# Substitutions in a minibinder against a secreted protein

The target was a secreted protein, or possibly one domain of it, with this sequence: MTSAAERPLLFLDVDGPLIPFGTSPDHPQAAATGAPTPADQGNPLLERLDPGIGPRLLALGCDLVWATTWMEKANEVVAPRIGLPNLPVADWPDTAADAGPDPRGLHWKTRRLVEWAAGRPFIWVDDEISSMDRLWVAAQHPGPSLLHRVEPARGLTDADLSAITDWLDLVTPR

The starting binder, 65 residues long, had this sequence: MSKVEKVEAEVRKKPFPSVYEAWQVARKYGLTLEEKLELLRRVFPKFSSLYLLFLDLIEEEARKQ

A model of the two together, with the target as the first chain:
């Protein structure tokens, strides 16, 4: 019988959850939210980062993993700006981009994340998650999973973190 | 080869180009807003999260002149 001590994984996207974009009727334009810094000159994406979000993500008690097109740049550029240490980086097969759209409508990350999780409980935080992704993961992943969609115009909010915490309380006995 | 084609070639060295890298290269080559719109159409799947984020950057820059 496997111990319940192993921490859940949390696959973290950047574009959307950490770098908001777009607008919604109830929220202002997703524009730069912090003051520009000299280190951020030349790329406006970095001005959108919330420097306080990293410690809140660490407080969830998950093993955080970058699941993003930024790849290692997430560790070089994003992590230090939001207070995260270097994280493991999910890799994407070189040929995945050449395959074209999945005929079932799966997100291009979905299969690889389930492989990476290898049966561990996991959370996936992303702005591009569909009903088909949830159905496929439920059918293919033997352990608990939470596919948590974030509204890109807002990025990660207190409500998102609370929902993730509530799920963790349900699947991690304590 | 046009500036846009040079930028596209550099960005496509990776199978999944990030918006961060694409914007950096576009700025390095001095692409105009019109050229950035052309790059957007060439590089990112239409209406994907990446497409919409890159478009958001273009719109933000256009508002600043």
């Amino acid at each position: 019988m496997t111990s319940a001590a192993e921490r859940p994984l949390l696959f973290l996207d950047v574009d959307g959850p950490l770098i908001p974009f777009g607008t919604s009727p109830d929220h202002p334009q997703a524009a730069a939210t912090g003051a520009p810094t000299p280190a951020d000159q030349g790329n406006p994406l970095l001005e959108r980062l919330d420097p306080g979000i990293g410690p809140r993500l660490l407080a969830l008690g998950c093993d955080l993993v970058w699941a993003t097109t930024w790849m290692e740049k997430a560790n070089e550029v994003v992590a230090p700006r939001i207070g995260l240490p270097n994280l493991p980086v999910a890799d994407w097969p070189d040929t995945a981009a050449d395959a074209g759209p999945d005929p079932r409508g799966l997100h291009w990350k979905t299969r690889r994340l389930v492989e990476w999780a290898a049966g561990r409980p996991f959370i996936w935080v992303d702005d591009e998650i569909s009903s088909m992704d949830r159905l496929w993961v439920a059918a293919q992943h033997p352990g608990p999973s939470l596919l948590h969609r974030v509204e890109p115009a807002r990025g990660l909010t207190d409500a998102d973190l609370s929902a993730i915490t509530d799920w963790l309380d349900l699947v991690t006995p304590r | 080869m046009s500036k846009v084609e040079k930028v596209e070639a550099e960005v496509r060295k990776k199978p999944f180009p990030s918006v961060y890298e694409a914007w950096q290269v576009a700025r390095k080559y001095g692409l105009t807003l019109e050229e950035k719109l052309e790059l957007l159409r060439r590089v990112f799947p239409k209406f994907s999260s990446l497409y919409l984020l890159f478009l958001d950057l273009i719109e933000e820059e256009a508002r600043k002149q």

The site combined target loops with a helical stretch carrying Pro44, Leu45, Leu46 and Arg48. Binder helix 2 lay against target residues 42 to 46, Trp70 and Val77. Binder helix 4 ran from target Asp127 and Glu128 past Phe21 to Arg48, while the loop before helix 2 reached target Trp92, Asp94 and Trp108.

All structures and outcomes here were predicted by computation, and none was checked by experiment. Substitutions refer to the binder, and each variant was compared with the current lead, initially the starting design.

## Tyr20→Gln and Leu53→Phe

The variant combining Tyr20→Gln and Leu53→Phe ranked far lower. In the lead, binder Tyr20 rested against target Asn43, Leu45, Leu46, Trp70 and Val77, and binder Leu53 against target Asp15, Phe21 and Leu45. The variant could not be placed reliably. Either substitution might have disturbed this largely nonpolar packing, and their effects could not be separated.

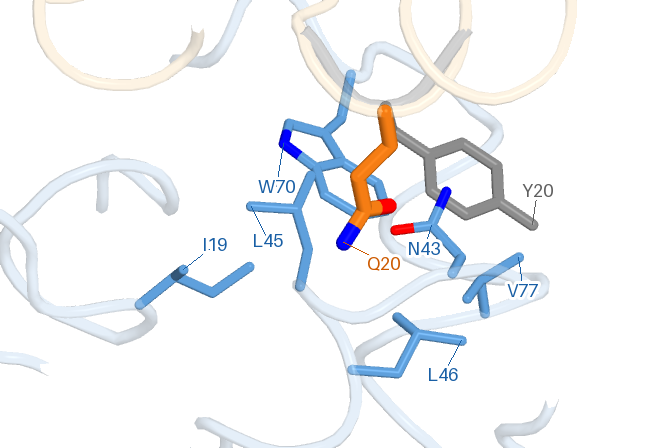
Tyr20→Gln laid onto the earlier pose, with the old side chain gray, the new one orange and target residues, including Asn43, Leu45 and Trp70, blue. In every panel, a dashed line is a polar contact in that particular model; the text counts only contacts that most of the models share.

## Tyr20→Lys

Tyr20→Lys was predicted to be very harmful, and no dependable binding geometry emerged. A flexible, charged side chain on helix 2 was probably a poor replacement for a ring lying among the target's leucines and Trp70.

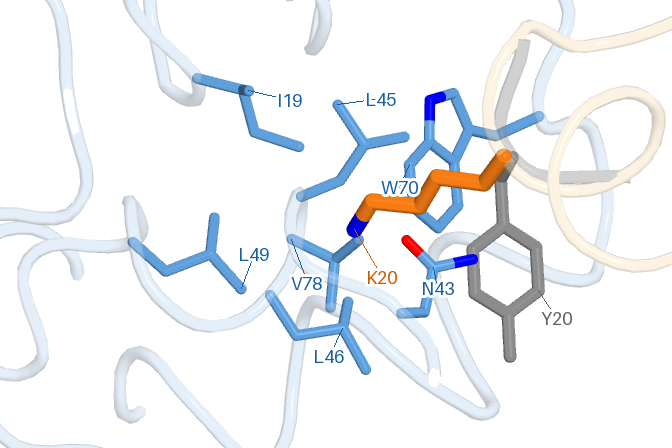
Tyr20→Lys laid onto the earlier pose, near target Leu45, Leu46 and Trp70.

## Pro15→Val

Pro15→Val appeared harmless but was not adopted. Valine touched target Asp94 as proline had, suggesting that this binder loop did not need proline's rigid ring.

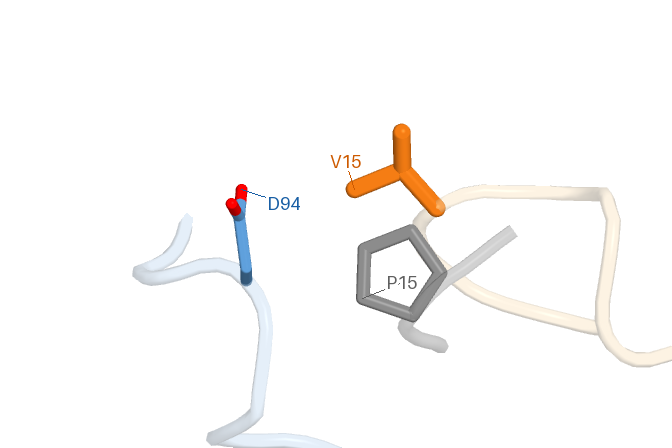
Pro15→Val beside target Asp94, with the old binder laid onto the new pose.

## Ser49→Met

With Ser49→Met, the design ranked far lower. The serine, in helix 4, had hydrogen-bonded to target Asp127 and, through its backbone, to target Glu128. The variant's position on the target was uncertain. Methionine lacks the hydroxyl and may have been too bulky for this acidic loop.

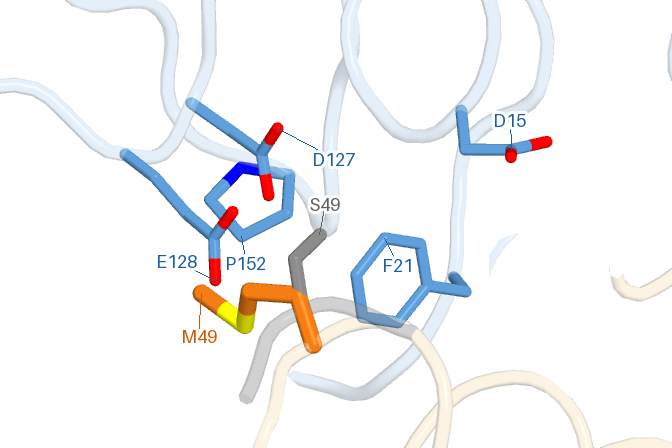
Ser49→Met with target Asp15, Phe21, Asp127 and Glu128.

## Gln24→Asn and Leu50→His

Together, Gln24→Asn and Leu50→His were predicted to be very harmful. Binder Gln24 in helix 2 had hydrogen-bonded to target Asn43, whereas binder Leu50 in helix 4 only grazed target Asp15 and Thr69. No reliable complex was obtained, and this variant alone could not show which change was responsible.

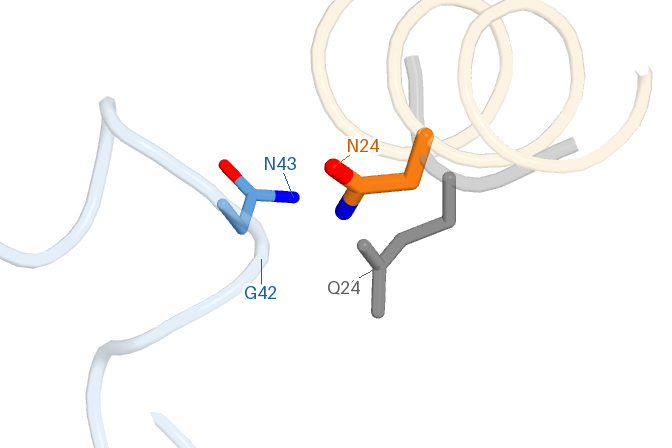
Gln24→Asn laid onto the earlier pose, beside target Gly42 and Asn43.

## Ser18→Pro and Ser49→Pro

Pairing Ser18→Pro with Ser49→Pro lowered the ranking. At loop position 18, proline kept little of serine's contact with target Thr69. Binder Pro49 still lay against target Glu128 but lost the hydrogen bonds to it and to Asp127, as expected without a hydroxyl or backbone NH. The binder loop also changed partners: Phe16 left target Trp92, Ala96 and Trp108 for Met71, and binder Pro17 met target Trp70 and Lys73.

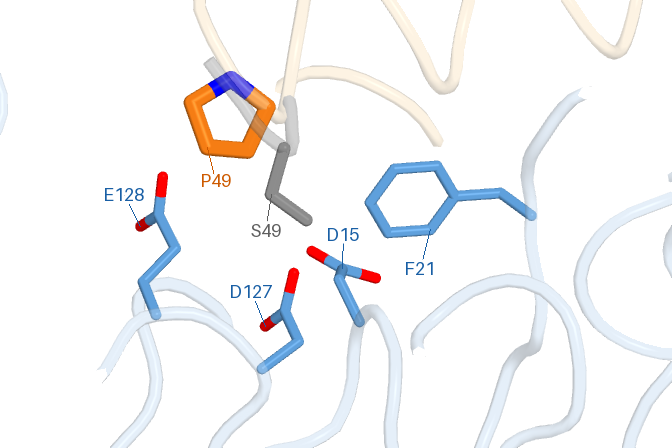
Ser49→Pro with target Asp15, Phe21, Asp127 and Glu128.

## Tyr20→Val

Tyr20→Val ranked far below the current lead and gave no trustworthy pose. Valine is nonpolar, but it may have been too short to span target Leu46, Trp70 and Val77, and its branched shape is less suited to a helix.

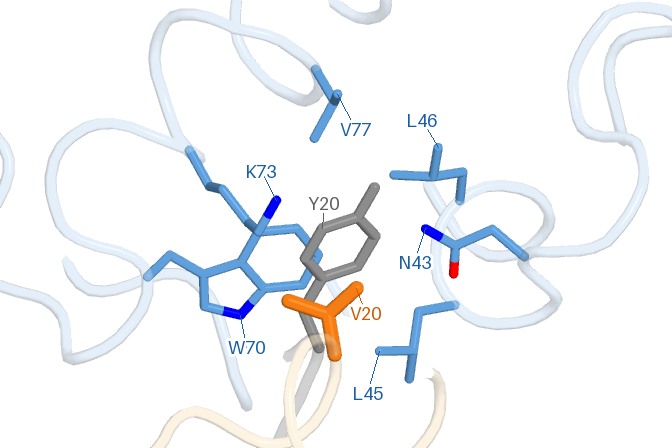
Tyr20→Val with target Leu45, Leu46, Trp70 and Val77.

## Pro15→Met

Pro15→Met left the ranking about the same and was not retained. Methionine kept the contact with target Asp94, while neighbouring binder Phe16 lost touch with target Ala97 at no evident cost.

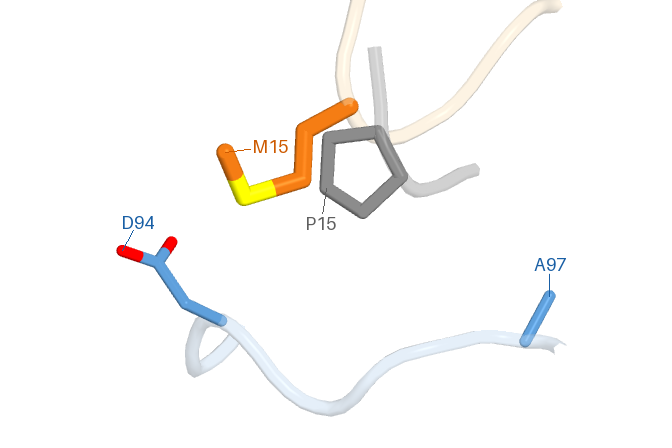
Pro15→Met beside target Asp94 and Ala97.

## Ser48→Met

Ser48→Met was predicted to do considerable harm. This serine, in the loop before helix 4, had only brushed target Glu128, and the variant could not be positioned with confidence. So slight a contact did not explain the drop.

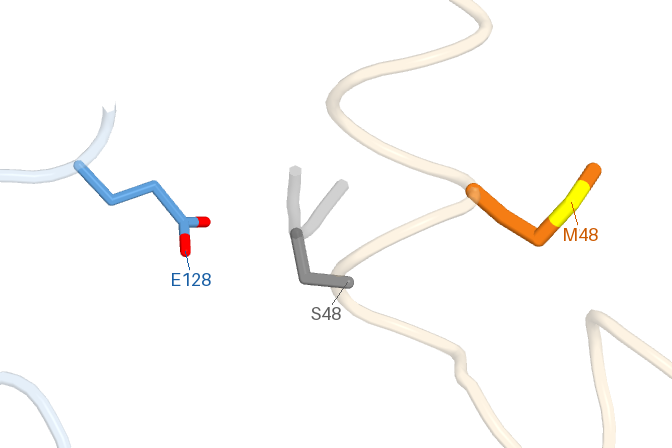
Ser48→Met laid onto the earlier pose, near target Glu128.

## Ser49→Pro

On its own, Ser49→Pro ranked far lower and yielded no reliable complex. Like the methionine result, this suggested that serine's hydrogen bonding to target Asp127 and Glu128 mattered. The penalty had been milder alongside Ser18→Pro, perhaps because the binder loop found other contacts in that variant.

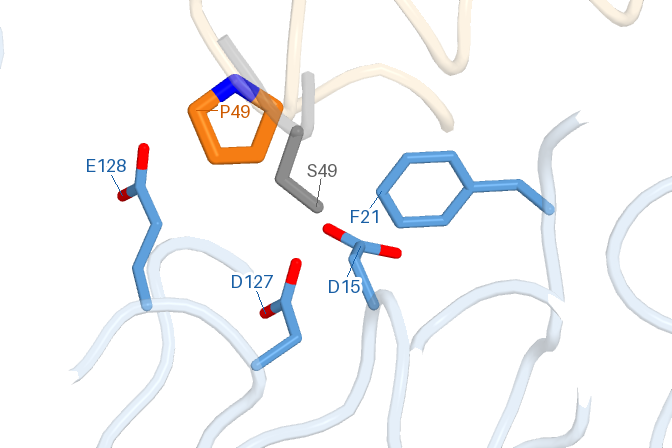
Ser49→Pro among target Asp15, Phe21, Asp127 and Glu128.

## Leu50→His

Leu50→His alone also ranked far lower. Leucine's marginal contacts with target Asp15 and Thr69 offered little explanation, and the histidine variant had no dependable pose. This substitution could by itself have accounted for the earlier drop seen with Gln24→Asn.

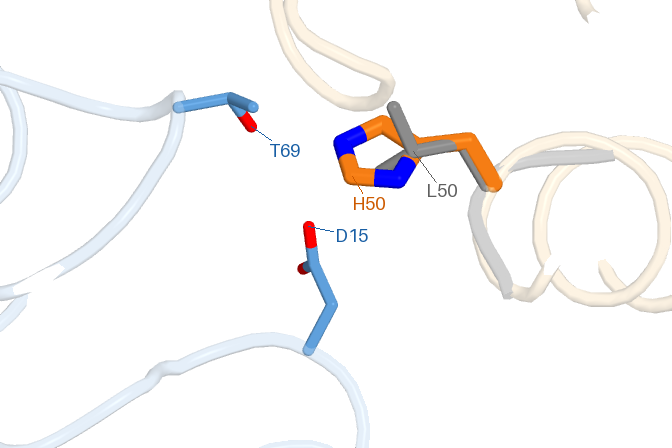
Leu50→His laid onto the earlier pose, near target Asp15 and Thr69.

## Leu52→Arg

Leu52→Arg ranked higher and became the current lead. Both side chains lay against target Phe21 from helix 4, so the gain came without a new contact. Arginine may have preserved the packing while adding a positive charge that suited nearby target Asp127.

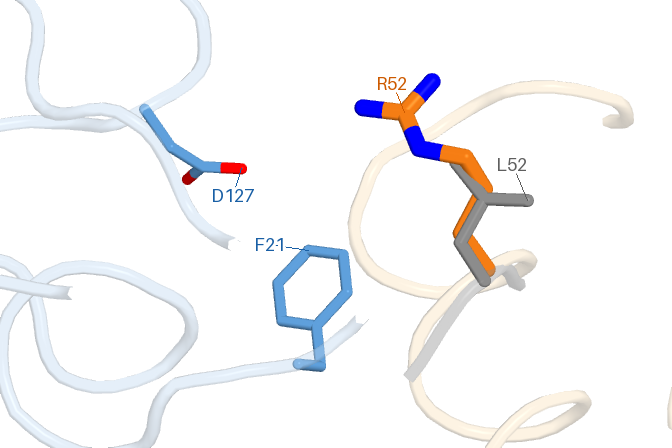
Leu52→Arg with target Phe21 and Asp127.

## Tyr20→Ser

In the lead carrying Arg52, Tyr20→Ser was predicted to be harmless, though tyrosine was kept. Serine gave up target Leu45, Leu46 and Val77, stayed against Trp70 and formed a hydrogen bond to Asn43. That bond may have offset the lost packing. Alternatively, binder Arg52, absent from the earlier position 20 variants, may have made the design more tolerant.

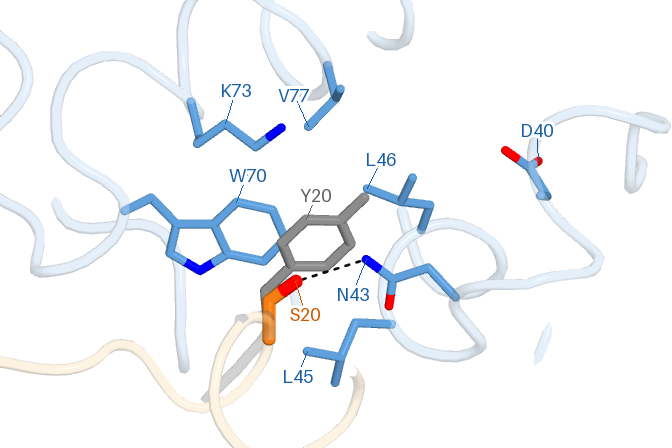
Tyr20→Ser with target Asn43, Leu45, Leu46, Trp70 and Val77.

## Phe16→Tyr

Phe16→Tyr was predicted to be helpful and joined Arg52 in the current lead. The ring in this binder loop remained against target Trp92 and Trp108 but no longer met Ala96 or Ala97. No hydrogen bond to the target appeared for the added hydroxyl, so the contacts left the gain unexplained.

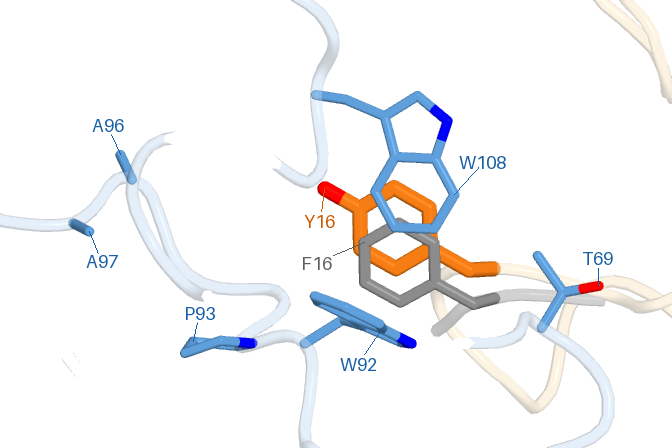
Phe16→Tyr with target Trp92, Ala96, Ala97 and Trp108.

## Pro15→Ala

Pro15→Ala ranked level with the current lead, which kept its proline. Alanine maintained the contact with target Asp94, as valine and methionine had, implying that size mattered little here.

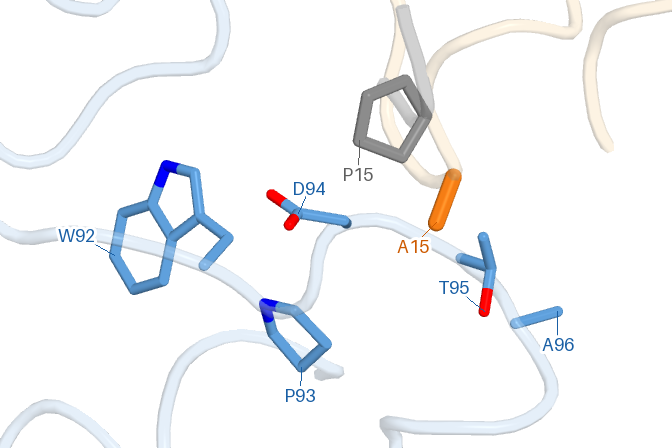
Pro15→Ala beside target residues Trp92 to Ala96.

## Arg52→Phe

The ranking fell with Arg52→Phe. Phenylalanine still met target Phe21, so touching that ring was evidently not the whole benefit. Arginine had now outranked two nonpolar residues here, consistent with a contribution from its charge.

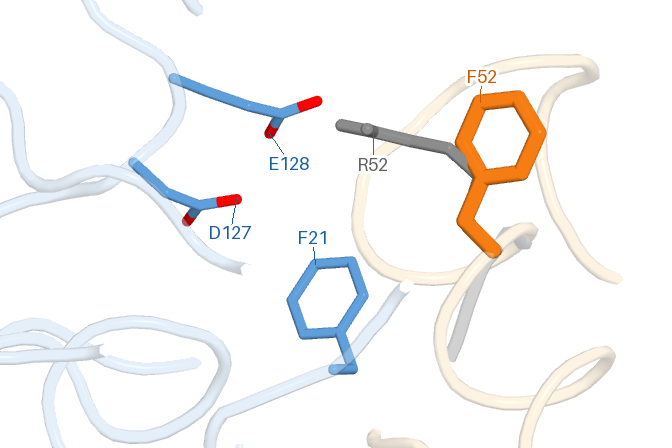
Arg52→Phe with target Phe21, Asp127 and Glu128.

## Pro17→Thr and Glu60→Gln

Pro17→Thr with Glu60→Gln was predicted to be harmful. Binder loop position 17 only skimmed target Thr69 before and after. In helix 4, the salt bridge from Glu60 to target Arg48 became a hydrogen bond from neutral glutamine. Losing the charge pair was a plausible cause, but a more flexible loop could also have contributed.

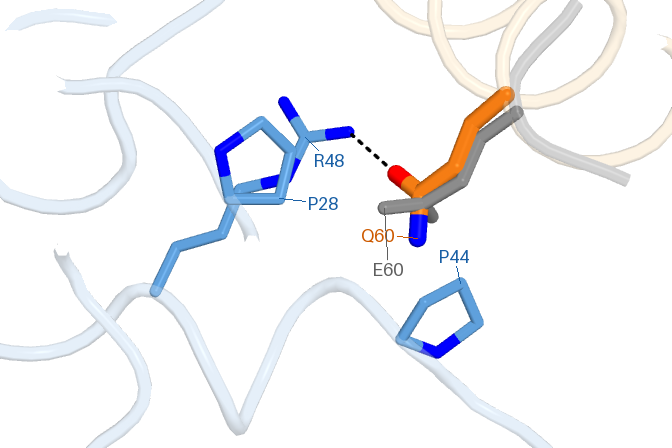
Glu60→Gln with target Pro28, Pro44 and Arg48.

## Gln24→Asn and Asp56→Glu

The variant with Gln24→Asn and Asp56→Glu ranked higher, and both substitutions were kept. In the preceding lead, binder Gln24 had scarcely reached target Gly42 and Asn43, whereas asparagine hydrogen-bonded to Asn43. On helix 4, Glu56 preserved aspartate's interactions with the target: packing against Phe21, a hydrogen bond to the Gly22 backbone and a salt bridge with Arg48. Binder Leu50 also settled against target Asp15. Neither substitution was tried alone, so the credit belonged to the pair.

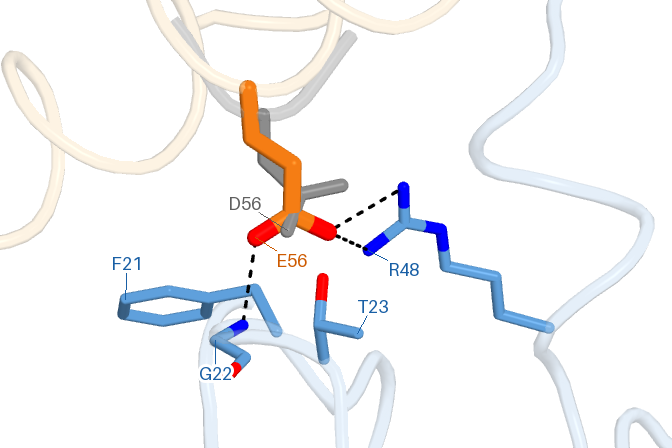
Asp56→Glu with target Phe21, Gly22, Thr23 and Arg48.

## The final design

The best design carried Phe16→Tyr, Gln24→Asn, Leu52→Arg and Asp56→Glu. It ranked far higher than the start, and its interface was predicted with confidence.

Its sequence was: MSKVEKVEAEVRKKPYPSVYEAWNVARKYGLTLEEKLELLRRVFPKFSSLYRLFLELIEEEARKQ

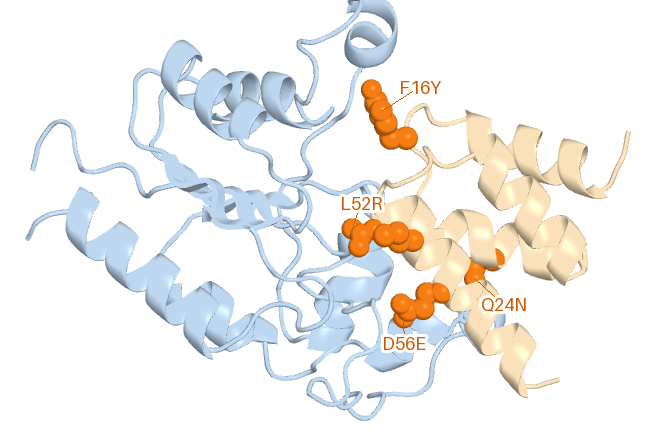
The whole final complex, with the target pale blue, the binder pale orange and side chains that differ from the start as orange spheres.

## What the predictions favored

Along binder helix 4, the predictions favored a small hydrogen-bonding serine at 49, facing target Asp127 and Glu128, and arginine over leucine or phenylalanine at 52. Acidic side chains at binder positions 56 and 60 paired with target Arg48. Binder Leu53 and Leu57 covered target Phe21, Pro44 and Leu45, although neither was varied alone.

In binder helix 2 and its preceding loop, the preferred design had tyrosine at 16 against target Trp92 and Trp108, and tyrosine at 20 against target Leu46, Trp70 and Val77. Serine was tolerated at 20 with binder Arg52 present. Asparagine at 24, bonded to target Asn43, was favored together with glutamate at 56. Binder position 15 accepted every replacement tried.

The predictions argued against lysine or valine at binder position 20, methionine or proline at 49, and the combination of Pro17→Thr with Glu60→Gln. They also strongly disfavored methionine at 48 and histidine at 50, so a position making little contact with the target was not necessarily free to change.